# Fitting a helical minibinder to riboflavin kinase

This site on riboflavin kinase from Klosneuvirinae poses a mixed chemical problem. Hydrophobic side chains lie among charged residues and exposed backbone, and a binder must cover that surface without stranding polar groups away from water.

Target sequence: MEFPIRTSGVVIHGFGRGSKQLGFPTANLDIHIDNCDNGVFYGYANLPNEPKQKMVMSIGNNPHFENINKTYEVHILKNYDNDFYGEILTIEILGKIRDMKKFNSLDELIKAIEEDIEYAINKLNIKI

Starting binder, 64 residues: QELELSFNLFNRLWQAILEAYLAERARGGSSNSPEAKERRRKRMQRLRAKAQRLIEEEEEEQQQ

Predicted structure:
Amino acid sequence: MEFPIRTSGVVIHGFGRGSKQLGFPTANLDIHIDNCDNGVFYGYANLPNEPKQKMVMSIGNNPHFENINKTYEVHILKNYDNDFYGEILTIEILGKIRDMKKFNSLDELIKAIEEDIEYAINKLNIKI
Amino acid sequence: QELELSFNLFNRLWQAILEAYLAERARGGSSNSPEAKERRRKRMQRLRAKAQRLIEEEEEEQQQ
Repeated sequence: MEFPIRTSGVVIHGFGRGSKQLGFPTANLDIHIDNCDNGVFYGYANLPNEPKQKMVMSIGNNPHFENINKTYEVHILKNYDNDFYGEILTIEILGKIRDMKKFNSLDELIKAIEEDIEYAINKLNIKI
Repeated sequence: QELELSFNLFNRLWQAILEAYLAERARGGSSNSPEAKERRRKRMQRLRAKAQRLIEEEEEEQQQ
């Protein structure tokens, strides 16, 4: 993959039930990125006519449709009062944090997320 | 499947973990103090409890 990657897509509901955009939102994007690795990435995201915000992005495969139905999940580091399903979200992917991995415990999962957040914040603060 | 469950938990836990991270960062204090370490321990306990509740909710939704 060659960075930066800039694209836009419609914010859709995630797979499974209970996916909600409360506070610091998670946005599932209806997009496709050619030659895209699975993994965890960092960069920026913005809604139309709004300033860009820091984000962490997870890209994974649907187990039933491997490499055909990738899930693009954007975690925006800004507090929002309302959801924005159906709106267009613009993203700029600046780099990769790590590969996707399976977790054998909740502690391992939680620690991995904490490390991803710390990594992204530090990289984005340094660059801009 | 296992990936979907882990991915769903991953995504739903992001908000809670980010909030806790920003709250700790706003304190501006030493990260190595006994108080900071105890706050981290309690935070992990709360996050594990939240993750367990989310697993239970997802299992209930799958039955419907």

All structures and outcomes here are computed estimates, with nothing measured. Each candidate mutates the best design so far. Residues belong to the binder unless identified as the target's.

## N11R+W14Y+L18E

What happens when helix 1 gains two charges and a smaller aromatic ring?

Result: The modelled interaction gets weaker. R11 forms a salt bridge with target E73 but gives up asparagine's hydrogen bond to target H75. Y14 no longer reaches target D116. E18 leaves target F24 and puts a carboxylate against hydrophobic target L77 and I117, a plausible cost. The starting design stays.

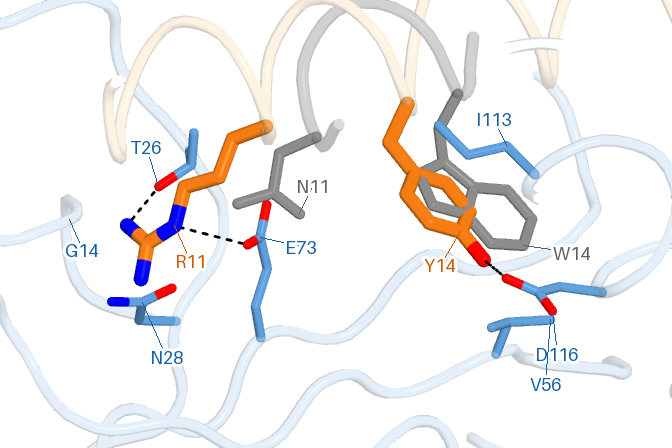
W14Y and N11R near target T26, V56, E73 and I113, with old side chains gray, new ones orange and target residues blue. Here and below, any dashes link polar atoms that lie close in one sampled model; the discussion ignores those that don't recur across predictions.

## I17L+L18D

Can the middle of helix 1 take leucine and aspartate?

Result: The pair is predicted to destabilize the complex severely. I17 originally rests on target I110 and I113, and L18 on target F24, L77 and I117. The mutant cannot be placed reliably, so its contacts are unknown. A charge in this oily patch is the likelier problem, though I17L may contribute.

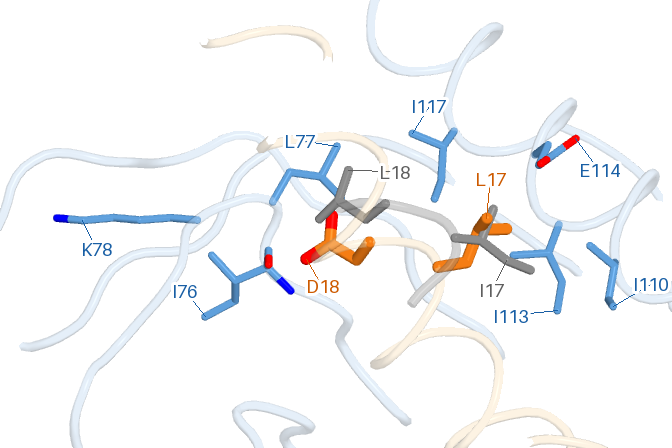
I17L and L18D with target L77, I110, I113 and I117.

## E4N+L22E

What if the opening loop loses a glutamate and helix 1 gains one?

Result: Predicted binding diminishes. Position 4 leaves target P63 and only grazes target K102. Position 22 trades packing against target F24 for a faint touch on target I121. Lost hydrophobic cover may explain the decline.

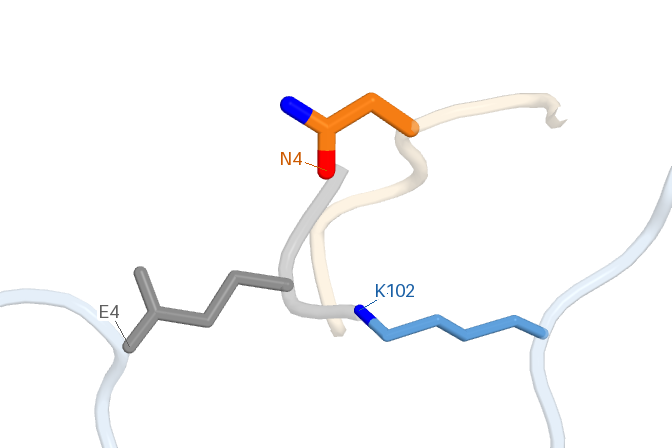
E4N near target K102, with the old binder laid onto the new pose.

## Q1V+R25F

How do hydrophobic replacements fare at the N-terminus and late in helix 1?

Result: They are predicted to destabilize the complex. V1 merely brushes target N104, and F25 loses arginine's contact with target I121 without finding another. Neither seems to bury enough surface to help.

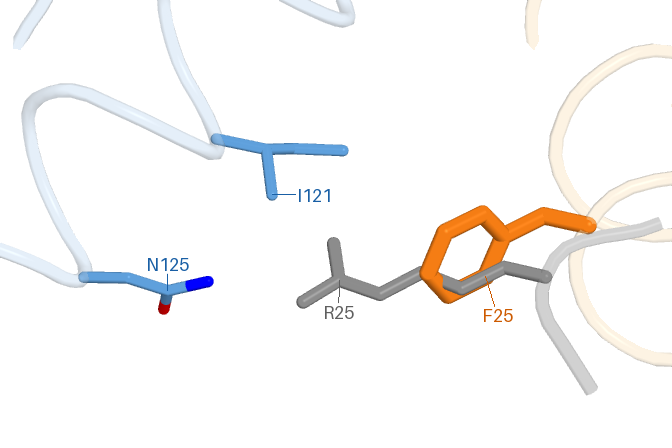
R25F with target I121 and N125.

## N8D+W14T

What follows from adding an acid to helix 1 and shrinking its tryptophan?

Result: The modelled interaction gets stronger, and this becomes the best design so far. T14 keeps target H75 and I113 but lets go of target V56, D116 and I117. Position 8, previously free, grazes target G16. The binder shifts, bringing L3 onto target F103 and L106 and F10 onto target M100, while N11 leaves target H75. Removing the bulky indole may permit this reseating, but neither mutation is tested alone.

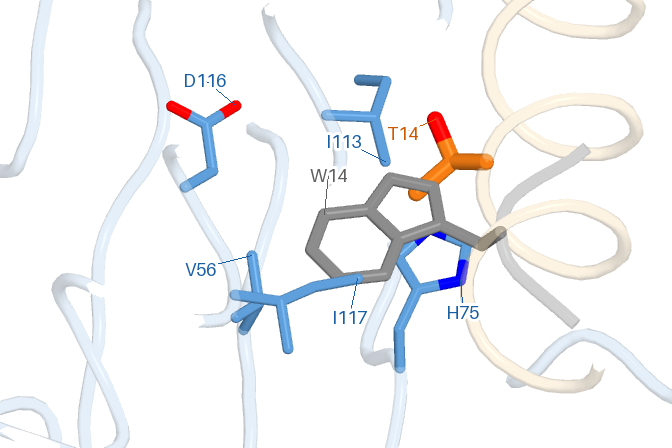
W14T with target V56, H75, I113, D116 and I117.

## E2D+L5M+L22V

Do conservative swaps in the opening loop and helix 1 matter?

Result: Predicted binding falls sharply. D2 loses target K102, although M5 settles onto target L109. Leucine at 22 spans target L77 and K78, whereas valine reaches only the former. Elsewhere, L3 and F10 lose target L106 and F103, respectively. Shorter reach may contribute, but the contacts do not fully explain so large a drop.

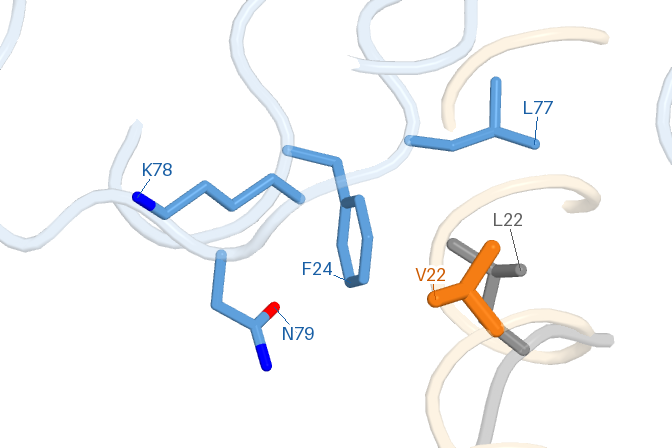
L22V with target F24, L77, K78 and N79.

## R48K+K50R+E58D

What if helix 2 changes side chains while keeping each charge?

Result: The mutations are predicted to stabilize the complex and are carried forward. K48 preserves the salt bridge to target D107 and adds packing on target L106 and I110. R50 stays against target F24 and hydrogen-bonds to the backbone of target L22, a job suited to its guanidinium group. Position 58 has no lasting contact either way. These gains may outweigh the packing that L3 loses.

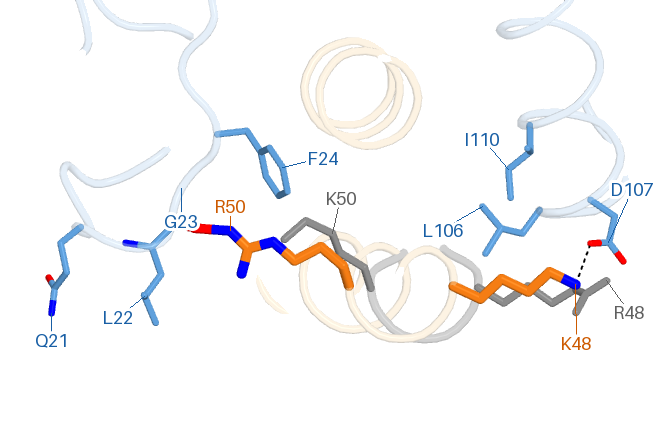
R48K and K50R with target L22, F24, L106, D107 and I110.

## R12Q+Q15N+E61R

How do new amides in helix 1 combine with a charge reversal in helix 2?

Result: Predicted binding holds level, and the mutations are not kept. N15 retains glutamine's packing on target F24 and hydrogen bond to target H75, adding a bond to the backbone of target P25. Position 12 stays marginal and R61 reaches target R17, while R50 loses its backbone hydrogen bond. The changes may simply balance.

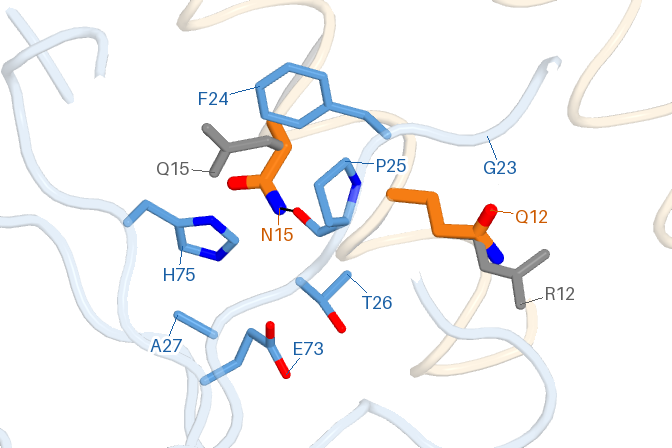
Q15N and R12Q with target F24, P25 and H75.

## L5F+Q15M

What do phenylalanine in the opening loop and methionine in helix 1 bring?

Result: The modelled interaction weakens. F5 meets target F103 and L109 just as leucine does. M15 stays on target F24 but cannot replace glutamine's hydrogen bond to target H75, and R50's backbone bond also goes. Given the tolerance for asparagine, this suggests that an amide suits position 15.

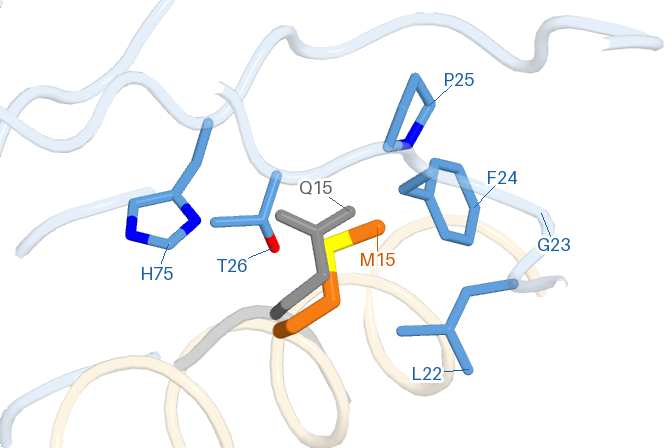
Q15M with target F24, P25 and H75.

## E2P+A51L

What comes of a proline in the opening loop and a larger side chain in helix 2?

Result: The pair is predicted to boost binding, giving a new best design so far. L51 extends alanine's contact with target L106 to target I110. P2 gives up target K102, but neighboring L3 regains target F103, S105 and L106. Some packing by L5, L47 and K48 is lost. Proline may steady the loop and leucine may fill a gap, but their shares cannot be separated.

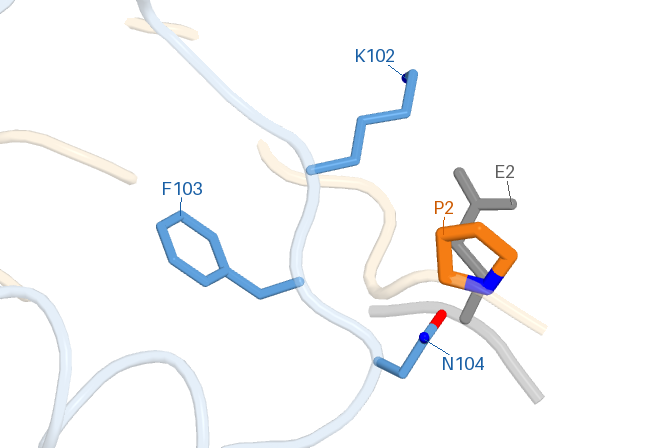
E2P with target K102, F103 and N104.

## R50Q+Q52R

Does it matter if arginine and glutamine trade places in helix 2?

Result: The modelled interaction is essentially unchanged, so the swap is dropped. Q50 still lies against target F24, and R52 firms up a slight contact with target L106. Position 50 apparently does not need its charge here.

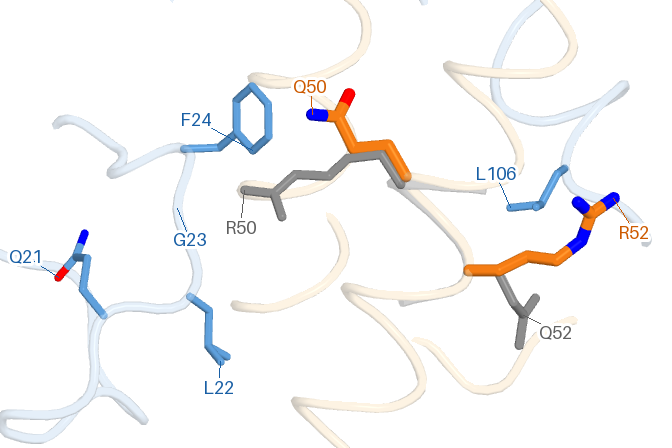
R50Q and Q52R with target F24 and L106.

## F7Q+T14Y

What if an aromatic ring moves along helix 1?

Result: Predicted binding stays about the same, and neither mutation is adopted. F7 covers target S58, I59, G60, T71, E73 and M100, while Q7 keeps only target G60. Y14 adds packing on target V56 and a hydrogen bond to target D116, perhaps offsetting that loss. Position 14 evidently has room for more than threonine.

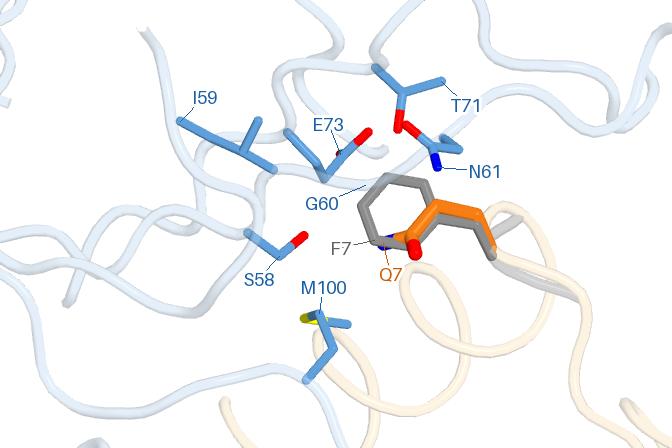
F7Q with target S58, G60, T71, E73 and M100.

## F7Q+N11R+R12H

How does the same glutamine fare with different companions in helix 1?

Result: This combination is predicted to destabilize the complex. Q7 replaces the ring's broad packing with a hydrogen bond to target T71. R11 reaches target G14 and T26 but loses the bond to target H75, and H12 loses arginine's bond to the backbone of target G23. F10 also slips off target M100 and I113. Little seems to compensate for the missing ring.

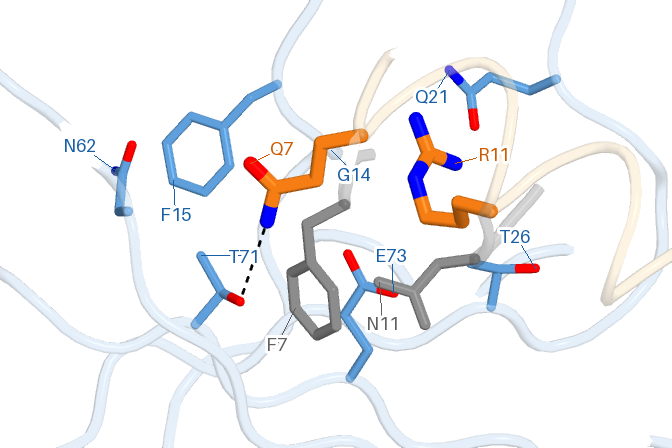
F7Q and N11R with target G14, T26, T71 and E73.

## L22I+R25K+E57V

What do two like-for-like swaps in helix 1 and a valine in helix 2 do?

Result: Modelled binding scarcely moves, and the best design so far stands. I22 keeps leucine's hold on target L77, K78 and N79, and position 57 stays against target L22. K25 loses arginine's salt bridge to target E118 and contact with target I121, suggesting these are dispensable here.

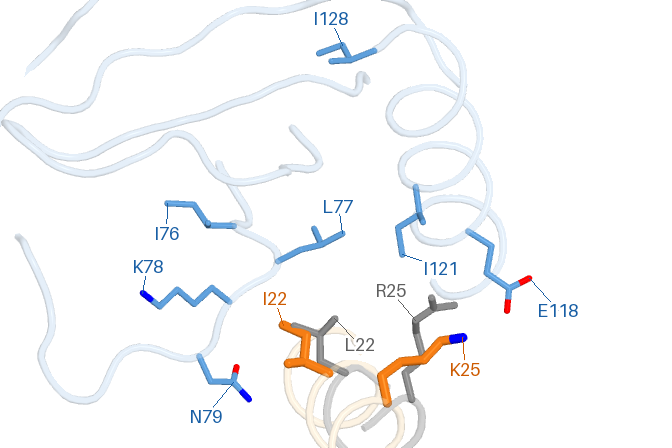
L22I and R25K with target L77, K78, N79, E118 and I121.

## P2N+D8L+R25F

What if the loop loses its proline and two helix 1 charges turn hydrophobic?

Result: The modelled interaction gets much weaker. N2, like proline, only skims target F103 and N104. L8 removes a charge close to the similarly negative target E73, yet largely withdraws from target F15. F25 loses target E118 and I121. Since lysine sheds those same contacts without evident cost, exposed hydrophobic groups or a looser loop may matter more.

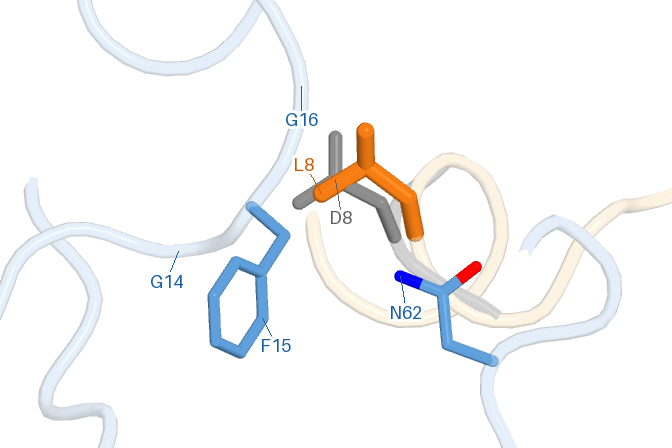
D8L with target G14, F15, G16 and N62.

## E19K+E61R

How does the interface respond to a charge reversal in each helix?

Result: No clear change in binding is predicted, and both are set aside. K19 keeps target F24 but leaves target N79. Position 61 switches from packing on target R17 to hydrogen-bonding with its backbone. Neither position appears to demand a particular charge.

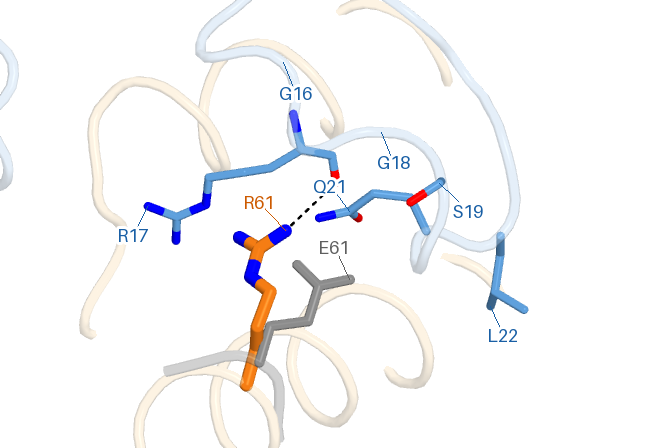
E61R with target G16, R17 and G18.

## L22Q+I55K

Can a hydrophobic residue in each helix become polar?

Result: The pair is predicted to diminish binding greatly. Q22 hydrogen-bonds to the backbone of target L77 but loses target K78, and K55 gives up a light touch on target L106. The binder shifts, and L3 loses its backbone hydrogen bond to target F103 along with nearby packing. New contacts from F10 and N11 apparently cannot make up for this.

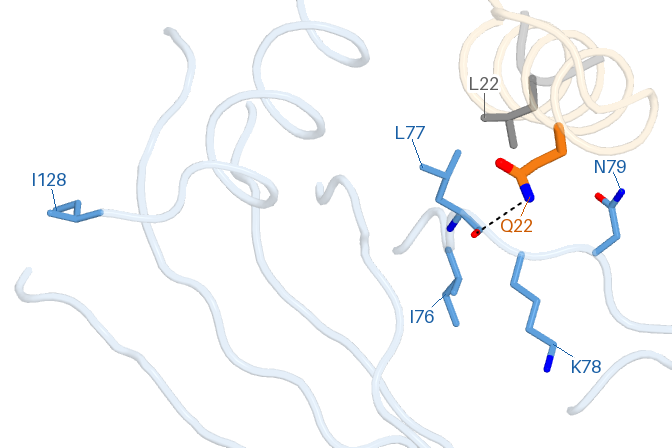
L22Q with target L77, K78 and N79.

## T14Y+E19D

What does tyrosine at 14 do with F7 present and a shorter acid further along helix 1?

Result: The complex is predicted to be about as stable as before, so nothing is carried forward. Y14 again gains target V56 and a hydrogen bond to target D116, while F10 again loses target I113. D19 draws back from target F24 and N79. Tyrosine may redistribute packing more than improve it.

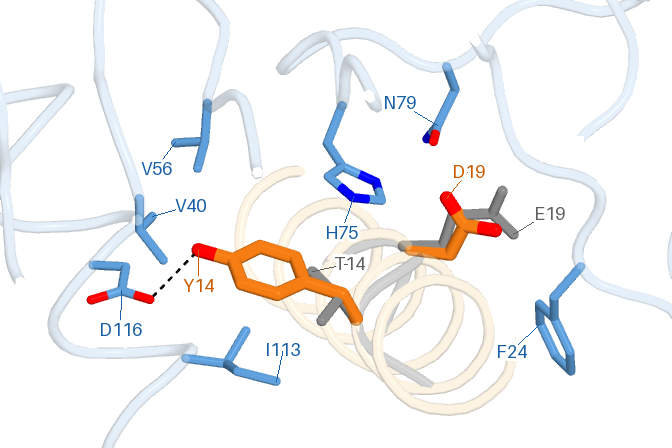
T14Y and E19D with target F24, V56, H75, N79 and D116.

## L3V+F7T

How do smaller, branched side chains fare in the opening loop and helix 1?

Result: Predicted binding weakens. V3 loses leucine's packing and the backbone hydrogen bond to target F103, keeping only glancing contacts. T7 bonds to the backbone of target N61 but vacates the surface that phenylalanine covers. Either loss could account for the decline.

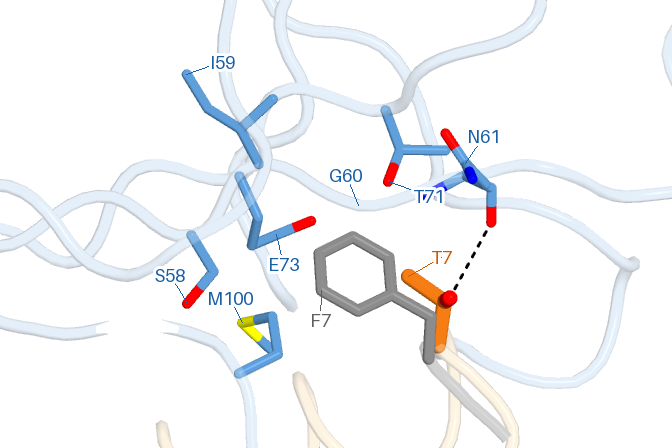
F7T with target S58, G60, N61, T71 and M100.

## E2P+N8D+W14T+R48K+K50R+A51L+E58D

The best design overall combines N8D+W14T, R48K+K50R+E58D and E2P+A51L. It is predicted to bind far more strongly than the starting design, and its interface is modelled with confidence.

Final sequence: QPLELSFDLFNRLTQAILEAYLAERARGGSSNSPEAKERRRKRMQRLKARLQRLIEEDEEEQQQ

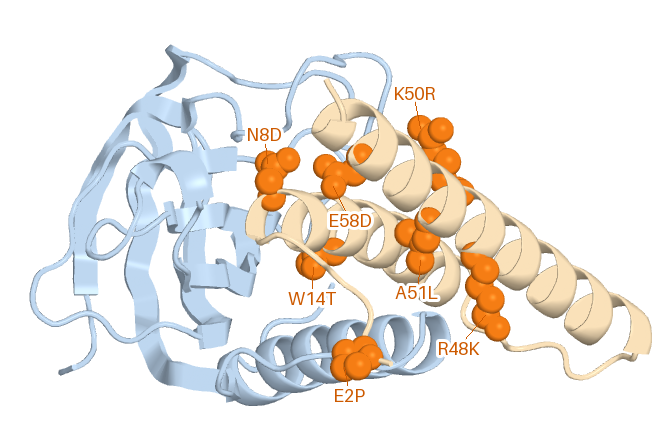
The final complex, with the target pale blue, the binder pale orange and side chains that differ from the start as orange spheres.

## What this target wants from a binder

The predictions favor a hydrophobic stripe along helix 1. F7 covers the target strands around S58 and T71, while F10, I17 and L18 line the target helix from L109 to I117. Position 22 suits leucine or isoleucine against target L77, K78 and N79. Alongside, L3 packs and pairs its backbone with target F103, and L51 covers target L106 and I110.

Polar groups complete the modelled fit. Amides at 11 and 15 hydrogen-bond to target H75, D8 lies against target F15, and K48 pairs with target D107. Position 14 accepts threonine or tyrosine, and positions 19, 50 and 61 tolerate changes of charge.

The predictions disfavor candidates with an acid at 18, valine or a polar residue at 22, arginine at 11, methionine at 15, leucine at 8 or phenylalanine at 25. They also disfavor removing F7 without adding packing elsewhere. Because every candidate changes several residues, these preferences for single positions remain inferences.